User: The target is large ribosomal subunit protein uL10 from Pseudomonadota: MALNLAQKKEVVAELANVATKAHSLVAAEYAGLTVEQLTELRKKARETGVFLKVAKNTLVRRAVEGTEFECTKDQLTGPLVYAFSTEDPGAAGRLIKEFAKANEQLKAKLVAIGGKAYPASHVDVLASLPTREQALGMLLSVLVQPATMLVRVLAEPASQLARATNAVAQQKQAA

The starting design is a 65-residue minibinder: SEIKKIIRKQLKQTEKNVMFLEYIYRKIKRNNGDDKEGKKIMKEIEKKIKILEKVKEIQKELLKS

The predicted pose of the binder on its target:
Amino acid sequence: MALNLAQKKEVVAELANVATKAHSLVAAEYAGLTVEQLTELRKKARETGVFLKVAKNTLVRRAVEGTEFECTKDQLTGPLVYAFSTEDPGAAGRLIKEFAKANEQLKAKLVAIGGKAYPASHVDVLASLPTREQALGMLLSVLVQPATMLVRVLAEPASQLARATNAVAQQKQAA
Amino acid sequence: SEIKKIIRKQLKQTEKNVMFLEYIYRKIKRNNGDDKEGKKIMKEIEKKIKILEKVKEIQKELLKS
């Protein structure tokens, strides 16, 4: 049955409130999940600090307007479940990734973090992000590193190629 | 090839670093965007994101061959 106007406004308000506070979002296709499987997903979401909601895409589009998740509004197609990380940026990614291993009918559709939307393949990257405590350490490490060291690390594939090319040239000279 | 396996692994790490820095940038902008120290950190993060985006494009280009 369709929600009435007052019920639709409540869903949008709830989602908007979560969207303004959340660290990240994963939208996933849930077609083919049983009610029991979806109930288990909701239980795991509560245990891991993830707000999980099955909602009409039109309501979600309205709810994310003006938030950092607005970037997703043109990519919401088909029946989706929405997982917002409320405590750390990777929680929703870990939840969806781990649940999908045992329940292959759950398929990530998109990931949103930092005001950008990413394809489903980035669920693994999101799941690997540090927790809040680990993030502070990682941030300090990244910001303290000298620019020259950062350039070397970031350019390493090209530097490895140059070193390999130079090593081959030196090997030919010795032979 | 072994070289492409290394580049794919490093591309994934570059994507992680970009995603993390974009997240931190947004968080600082929201909470400390008007603060002098916040603006300084945001500027440093922007510089690092620009470098990482260039590295990412190079990594993708190397995988196309």
């Amino acid at each position: 049955m369709a929600l009435n106007l007052a019920q639709k406004k409540e869903v949008v308000a709830e989602l908007a409130n979560v969207a303004t506070k959340a660290h990240s979002l994963v939208a996933a296709e849930y077609a083919g999940l049983t009610v029991e499987q979806l109930t288990e997903l909701r239980k795991k979401a509560r245990e891991t600090g993830v707000f999980l909601k099955v909602a009409k895409n039109t309501l979600v589009r309205r709810a994310v307007e003006g938030t950092e998740f607005e970037c997703t509004k043109d990519q919401l197609t088909g029946p989706l479940v929405y997982a917002f990380s409320t405590e750390d940026p990777g929680a929703a990614g870990r939840l969806i990734k781990e649940f999908a291993k045992a329940n292959e009918q759950l398929k990530a559709k998109l990931v949103a973090i930092g005001g950008k939307a990413y394809p489903a393949s980035h669920v693994d990257v999101l799941a690997s992000l540090p927790t809040r405590e680990q993030a502070l350490g990682m941030l300090l490490s990244v910001l303290v590193q000298p620019a020259t060291m950062l350039v070397r690390v970031l350019a390493e594939p090209a530097s490895q190629l140059a070193r390999a090319t130079n090593a081959v040239a030196q090997q030919k000279q010795a032979a | 090839s072994e070289i492409k396996k290394i580049i794919r692994k490093q591309l994934k790490q570059t994507e992680k670093n970009v995603m993390f820095l974009e997240y931190i940038y947004r968080k600082i902008k929201r909470n400390n965007g008007d603060d002098k120290e916040g603006k300084k950190i945001m500027k440093e993060i922007e510089k690092k994101i620009k470098i990482l985006e260039k590295v990412k494009e190079i990594q993708k280009e190397l995988l196309k061959s």

What is the site like?

Advisor: It is largely helical. The target offers nonpolar side chains such as Val125, Leu129, Met138, Val142 and Val153, among charged ones such as Glu68, Lys116 and Arg152. Every structure and effect described here is computed, with no binding measurements behind it.

User: What does K12F do in the binder's first helix?

Advisor: Lys12 has no reliable contacts, since the starting design cannot be placed with confidence. The variant is predicted to bind far more tightly and becomes the current lead. Phe12 rests against target Asp124, Val125 and Ser128, where its ring probably makes a better anchor than a flexible, charged lysine.

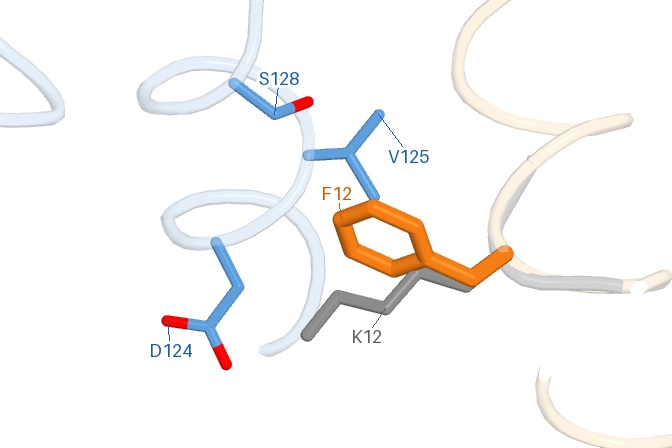
K12F beside target Asp124, Val125 and Ser128, with the old side chain overlaid in gray, the new one orange and target residues blue. Only one of the repeated predictions is pictured each time, with dashes for its possible hydrogen bonds; the text follows the consensus of the predictions, so the two can differ.

User: And E15M/R26M, in the same helix?

Advisor: Glu15 touches target Val125, and Arg26 lies against target Glu68 and Gly114. Predicted affinity rises, so both changes stay. Met15 adds target His122, while Met26 keeps arginine's neighbors. Uncharged side chains may pack better here, though neither change is tested alone.

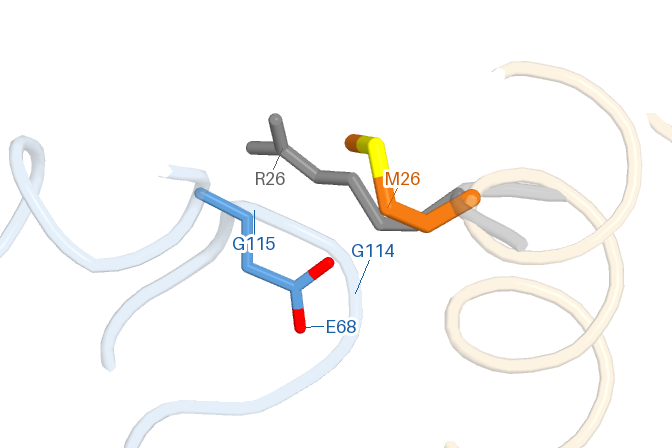
R26M with target Glu68, Gly114 and Gly115.

User: What about F20E/I24F?

Advisor: In the first helix, Phe20 nestles against target Pro130, Ala135 and Met138, while Ile24 has no regular partner. The pair is computed to be strongly unfavorable and is dropped. In a shifted pose, Glu20 meets target Leu129, Pro130 and Met138, and Phe24 reaches target Ala135 and Leu139. A charge on this nonpolar patch is a likely cost.

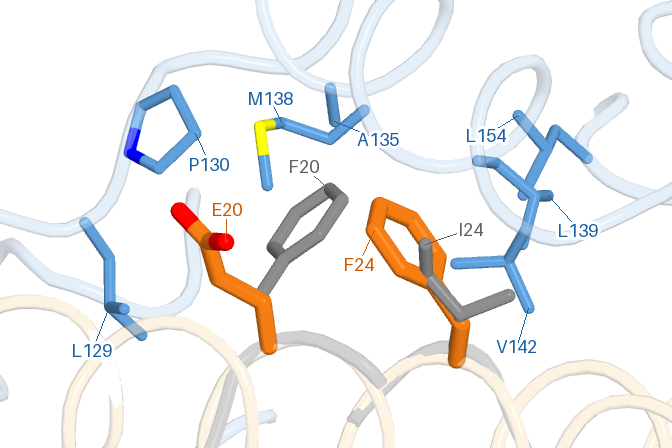
F20E/I24F among target Leu129, Pro130, Ala135, Met138 and Leu139.

User: How does F20R/I58V fare?

Advisor: Phe20 occupies that same patch, and Ile58, in the second helix, makes no lasting contact. Predicted affinity falls steeply, leaving the current lead in place. Arg20 trades target Ala135 for Leu129, and Val58 stays unengaged. The patch appears to reject either charge, although both rounds include a second change.

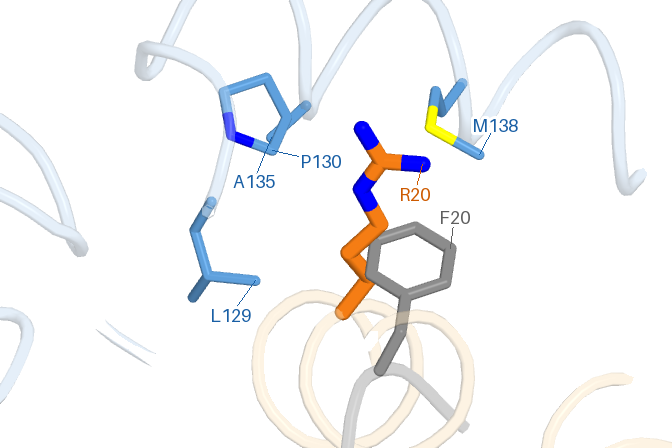
F20R with target Leu129, Pro130, Ala135 and Met138.

User: What happens with N17F/E22Y in the first helix?

Advisor: Asn17 lacks a consistent partner, and Glu22 forms a salt bridge with target Lys116. The pair is predicted to be harmless, but brings no gain and is not kept. The binder shifts, Phe17 meets target Met138 and Val142, and Tyr22 leans on target Lys116. New packing may offset the lost salt bridge.

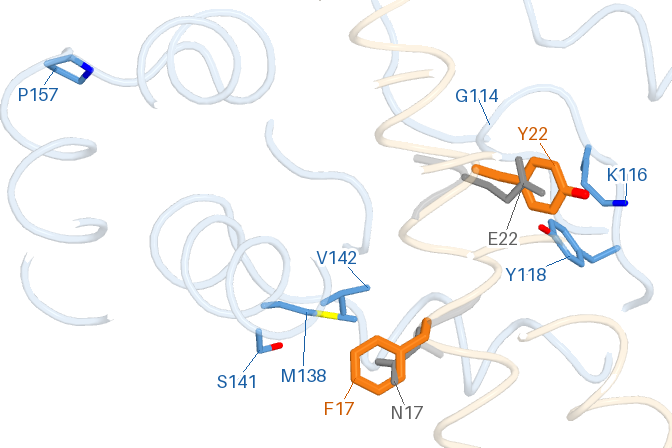
N17F/E22Y near target Lys116, Met138 and Val142.

User: And T14M/V55W, one in each helix?

Advisor: Neither Thr14 nor Val55 consistently touches the target. This variant is predicted to bind much more weakly and is set aside. Met14 reaches target Pro157 and Ala158, and Trp55 target Ala158 and Leu161. The added bulk may displace the binder, whose Lys16 loses its hydrogen bond to the backbone of target Ser128.

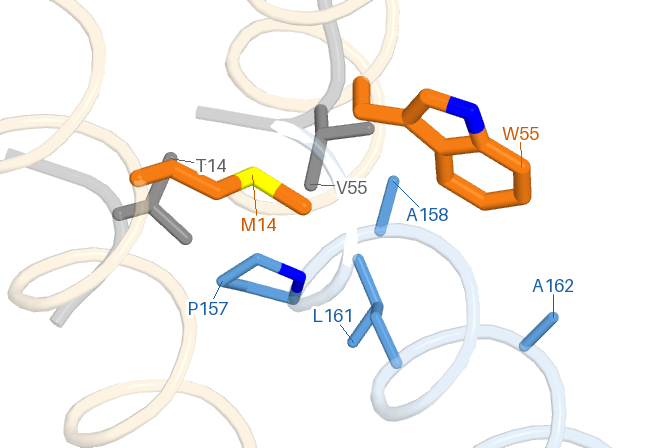
T14M/V55W with target Pro157, Ala158 and Leu161.

User: What comes of I28L/N32F?

Advisor: Ile28, in the first helix, and Asn32, in the loop, have no stable contacts. Predicted affinity holds level, and the current lead stands. With the binder repositioned, Leu28 touches target Leu150 and Val153, and Phe32 target Met149, Arg152 and Val153. Why this extra packing brings nothing is unclear.

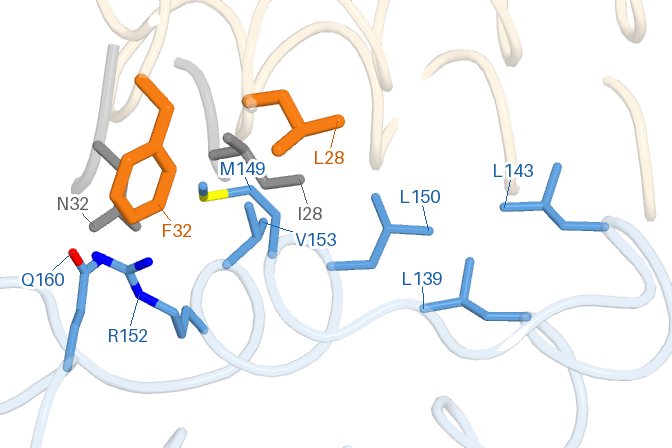
I28L/N32F beside target Met149, Leu150, Arg152 and Val153.

User: How about I3M/I7T/I51E?

Advisor: Early in the first helix, Ile3 grazes target Val168. Ile7 has no steady partner, nor does Ile51 in the second helix. The trio is predicted to be helpful and is carried forward. The pose moves, but Met3 only brushes target Leu154, Glu51 skims target Ala147, and Thr7 stays free. Such light contacts do not explain the gain.

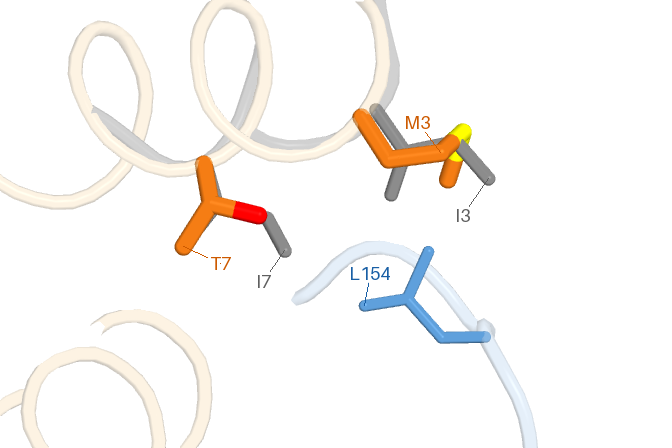
I3M/I7T with target Leu154.

User: What does K48R do in the second helix?

Advisor: Lys48 lies against target Val142 and Leu143 and hydrogen-bonds to the backbone of target Gln145. The change is computed to be neutral and is not adopted. Arg48 retains those partners and adds a bond to the backbone of target Val142. Either long, positive side chain seems adequate.

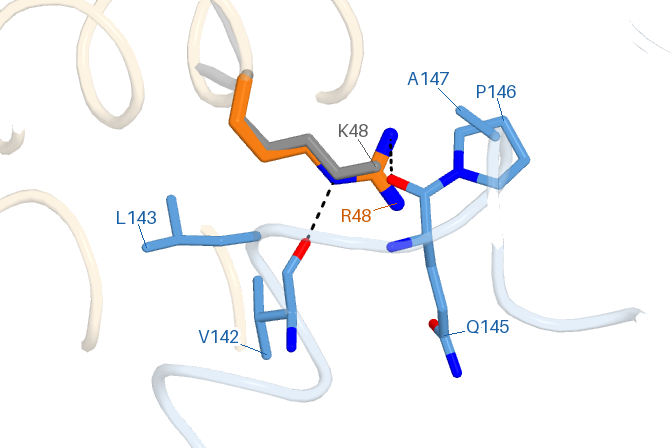
K48R near target Val142, Leu143 and Gln145.

User: And I45L/L62H, also in that helix?

Advisor: Ile45 just reaches target Leu143, and Leu62 grazes target Glu156. Predicted affinity stays about the same, so the current lead remains. Leu45 settles against target Leu143, while His62 finds no partner. The binder moves, and contacts gained and lost elsewhere may cancel out.

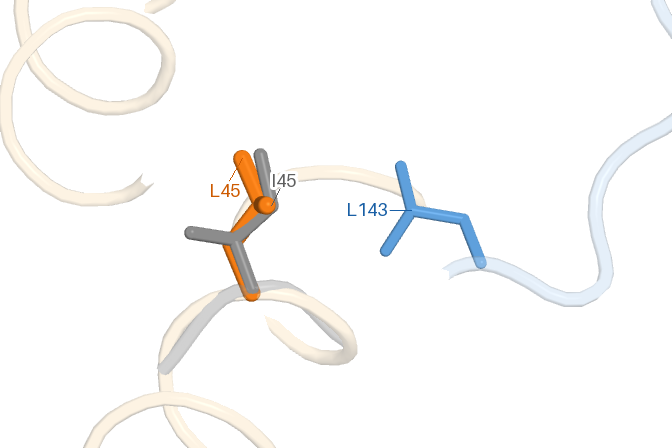
I45L beside target Leu143.

User: What is the effect of F12N/T14S/E51D?

Advisor: Phe12 covers target Asp124, Val125 and Ser128, while Thr14 and Glu51 brush target Leu150 and Ala147, respectively. The set is predicted to be very harmful and is discarded. None of the replacements holds a contact. Losing the ring is the likeliest cause, given what K12F does alone.

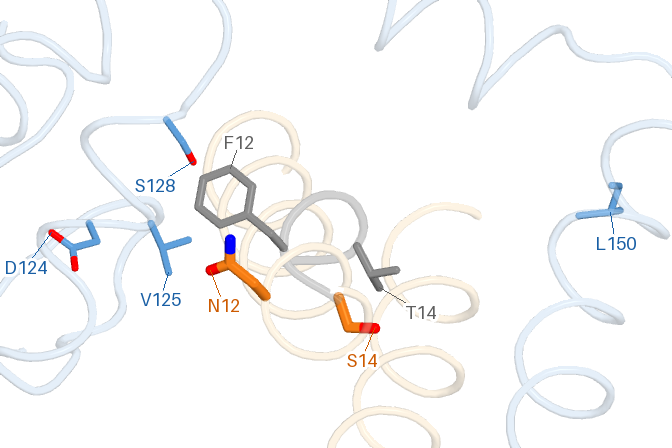
F12N/T14S with target Asp124, Val125, Ser128 and Leu150.

User: What about K16D/I58R?

Advisor: Lys16, in the first helix, bonds to the backbone of target Ser128 and runs along target Leu129 and Met138. Ile58 has no firm contact. Predicted affinity falls sharply, and neither change stays. In the altered pose, Asp16 only skims the target and Arg58 remains free. Aspartate is short and cannot donate lysine's hydrogen bond, which probably contributes.

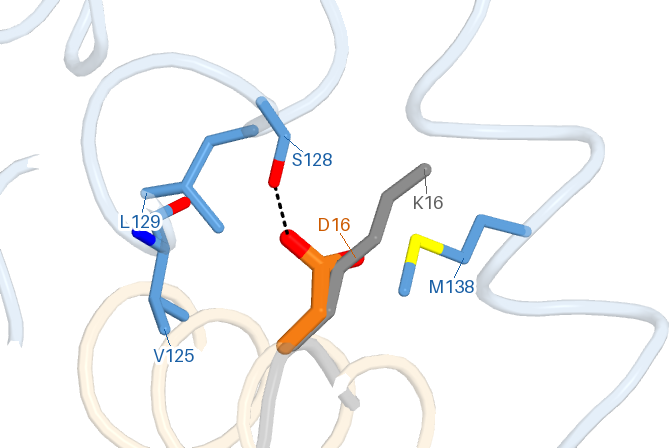
K16D among target Val125, Ser128, Leu129 and Met138.

User: How does V55F/L62I fare in the second helix?

Advisor: Val55 now sits against target Ala147 and Val151, and Leu62 lightly touches target Glu156. The pair is predicted to be harmless, though it does not replace the current lead. After a shift, neither new residue keeps a contact, suggesting that this end of the helix contributes little.

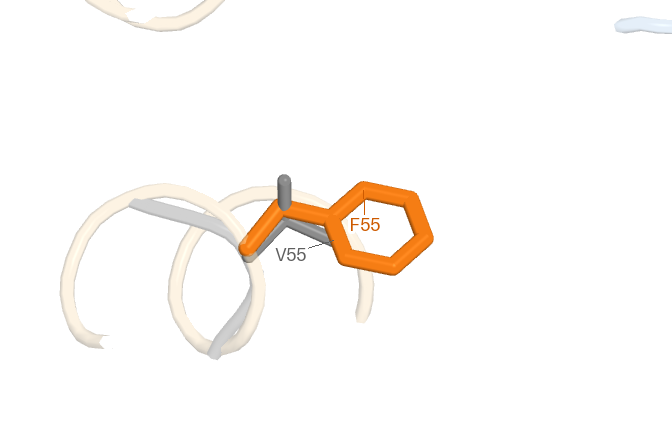
V55F, with no target residue close enough to draw.

User: And G38A/K64A, at opposite ends of that helix?

Advisor: Neither Gly38 nor Lys64 has a regular partner. This design is predicted to bind more tightly and becomes the current lead. Ala38 meets target Val153, Ala64 stays free, and the binder's Ile24, Lys27 and Asn31 move onto target Leu154. Alanine may steady the helix while adding packing, but the two changes share the credit.

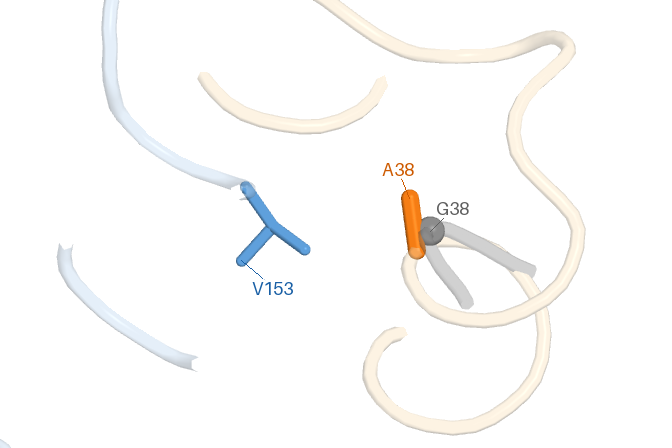
G38A beside target Val153.

User: What happens with M15K/V18I/D35K?

Advisor: In the first helix, Met15 touches target His122 and Val125, and Val18 is unengaged. The loop's Asp35 forms a salt bridge with target Arg152. The combination is computed to be unfavorable and is dropped. Lys15 retains only target Val125, while Ile18 and Lys35 lack partners. Reduced packing and the broken salt bridge could both matter.

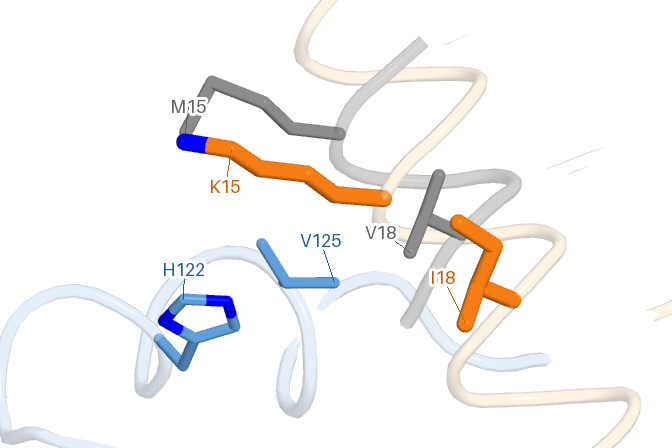
M15K/V18I with target His122 and Val125.

User: What does E37M do?

Advisor: Glu37, early in the second helix, rests on target Met149. Predicted affinity is essentially unchanged, so glutamate stays. Met37 touches the same residue, suggesting that this contact needs no charge.

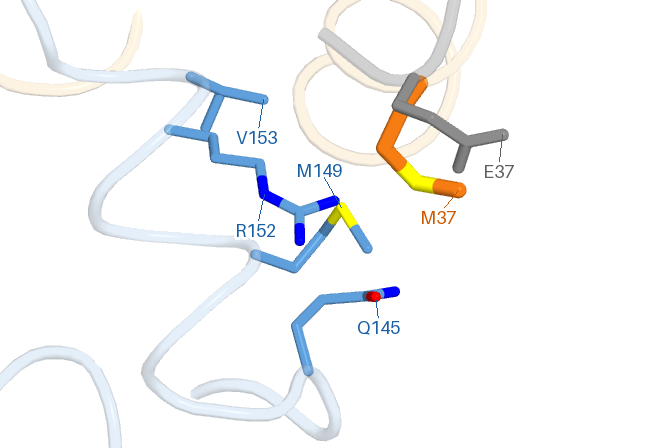
E37M near target Gln145, Met149, Arg152 and Val153.

User: How about N17I/M26R in the first helix?

Advisor: Asn17 grazes target Met138, and Met26 lies on target Gly114. The variant is predicted to bind far more weakly and is not kept. Ile17 reaches target Val142, and Arg26 forms a salt bridge with target Glu68. However, the binder shifts and loses packing on target Val153 and Leu154, which may outweigh those gains.

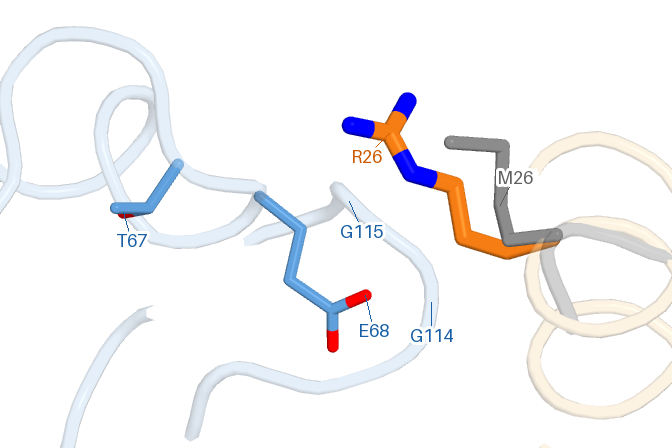
M26R with target Thr67, Glu68, Gly114 and Gly115.

User: And I28V?

Advisor: Ile28 now contacts target Val153 and Leu154. The change is computed to be neutral, and the current lead stands. Val28 reaches both residues too, so a slightly smaller nonpolar group apparently suffices.

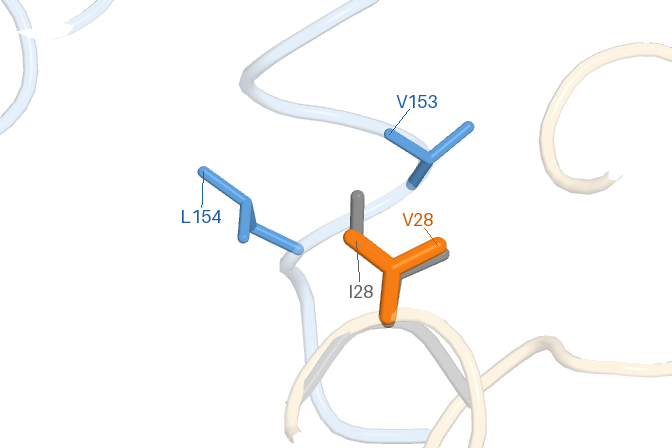
I28V beside target Val153 and Leu154.

User: What comes of L21M/M26N/N31F in the first helix?

Advisor: Leu21 touches target Val142, and Met26 target Gly114. Asn31 bonds to the backbone of target Leu154 and lies against target Ala155 and Glu156. Predicted affinity falls, so the set is left out. Met21 adds target Leu139, Asn26 stays on target Gly114, and Phe31 moves to target Pro157. The lost hydrogen bond or a polar residue at position 26 may be responsible.

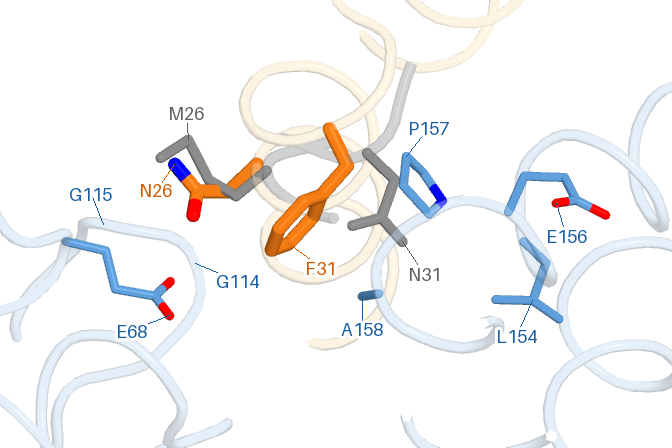
M26N/N31F near target Gly114, Leu154 and Pro157.

User: Which design comes out best overall?

Advisor: The one carrying I3M/I7T/K12F/E15M/R26M/G38A/I51E/K64A. It has a confidently modelled interface and is predicted to bind far more tightly than the start.

Its sequence is: SEMKKITRKQLFQTMKNVMFLEYIYMKIKRNNGDDKEAKKIMKEIEKKIKELEKVKEIQKELLAS

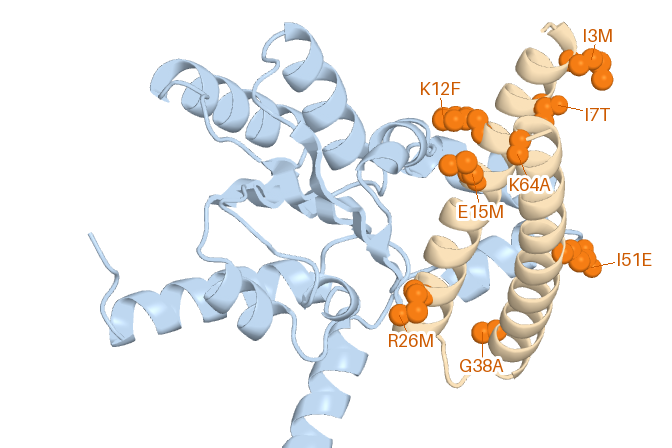
The final complex, with the target pale blue, the binder pale orange and side chains that differ from the start as orange spheres.

User: What does this target want from a binder?

Advisor: The predictions favor a largely nonpolar face on the first helix. The clearest case is the binder's aromatic Phe12, against target Val125 and its neighbors. Grouped changes also support Phe20 on the target patch around Pro130 and Met138, methionines at binder positions 15 and 26, and a long hydrogen-bond donor, Lys16, reaching target Ser128. The binder's Met19 and Tyr23 also sit in the interface, but are never varied.

Around the binder's loop, the favored design sets a small Ala38 and a nonpolar residue 28 against target Val153, bonds Asn31 to the backbone of target Leu154, and pairs Asp35 with target Arg152. Binder positions 28, 37 and 48 each tolerate the single change tried.

The predictions argue against a charge at binder position 15 or 20, a polar residue at 12, aspartate at 16, and added bulk at 14 and 55 together, though most of this evidence comes from combined changes. They also discourage adding contacts, even a salt bridge, at the expense of existing packing.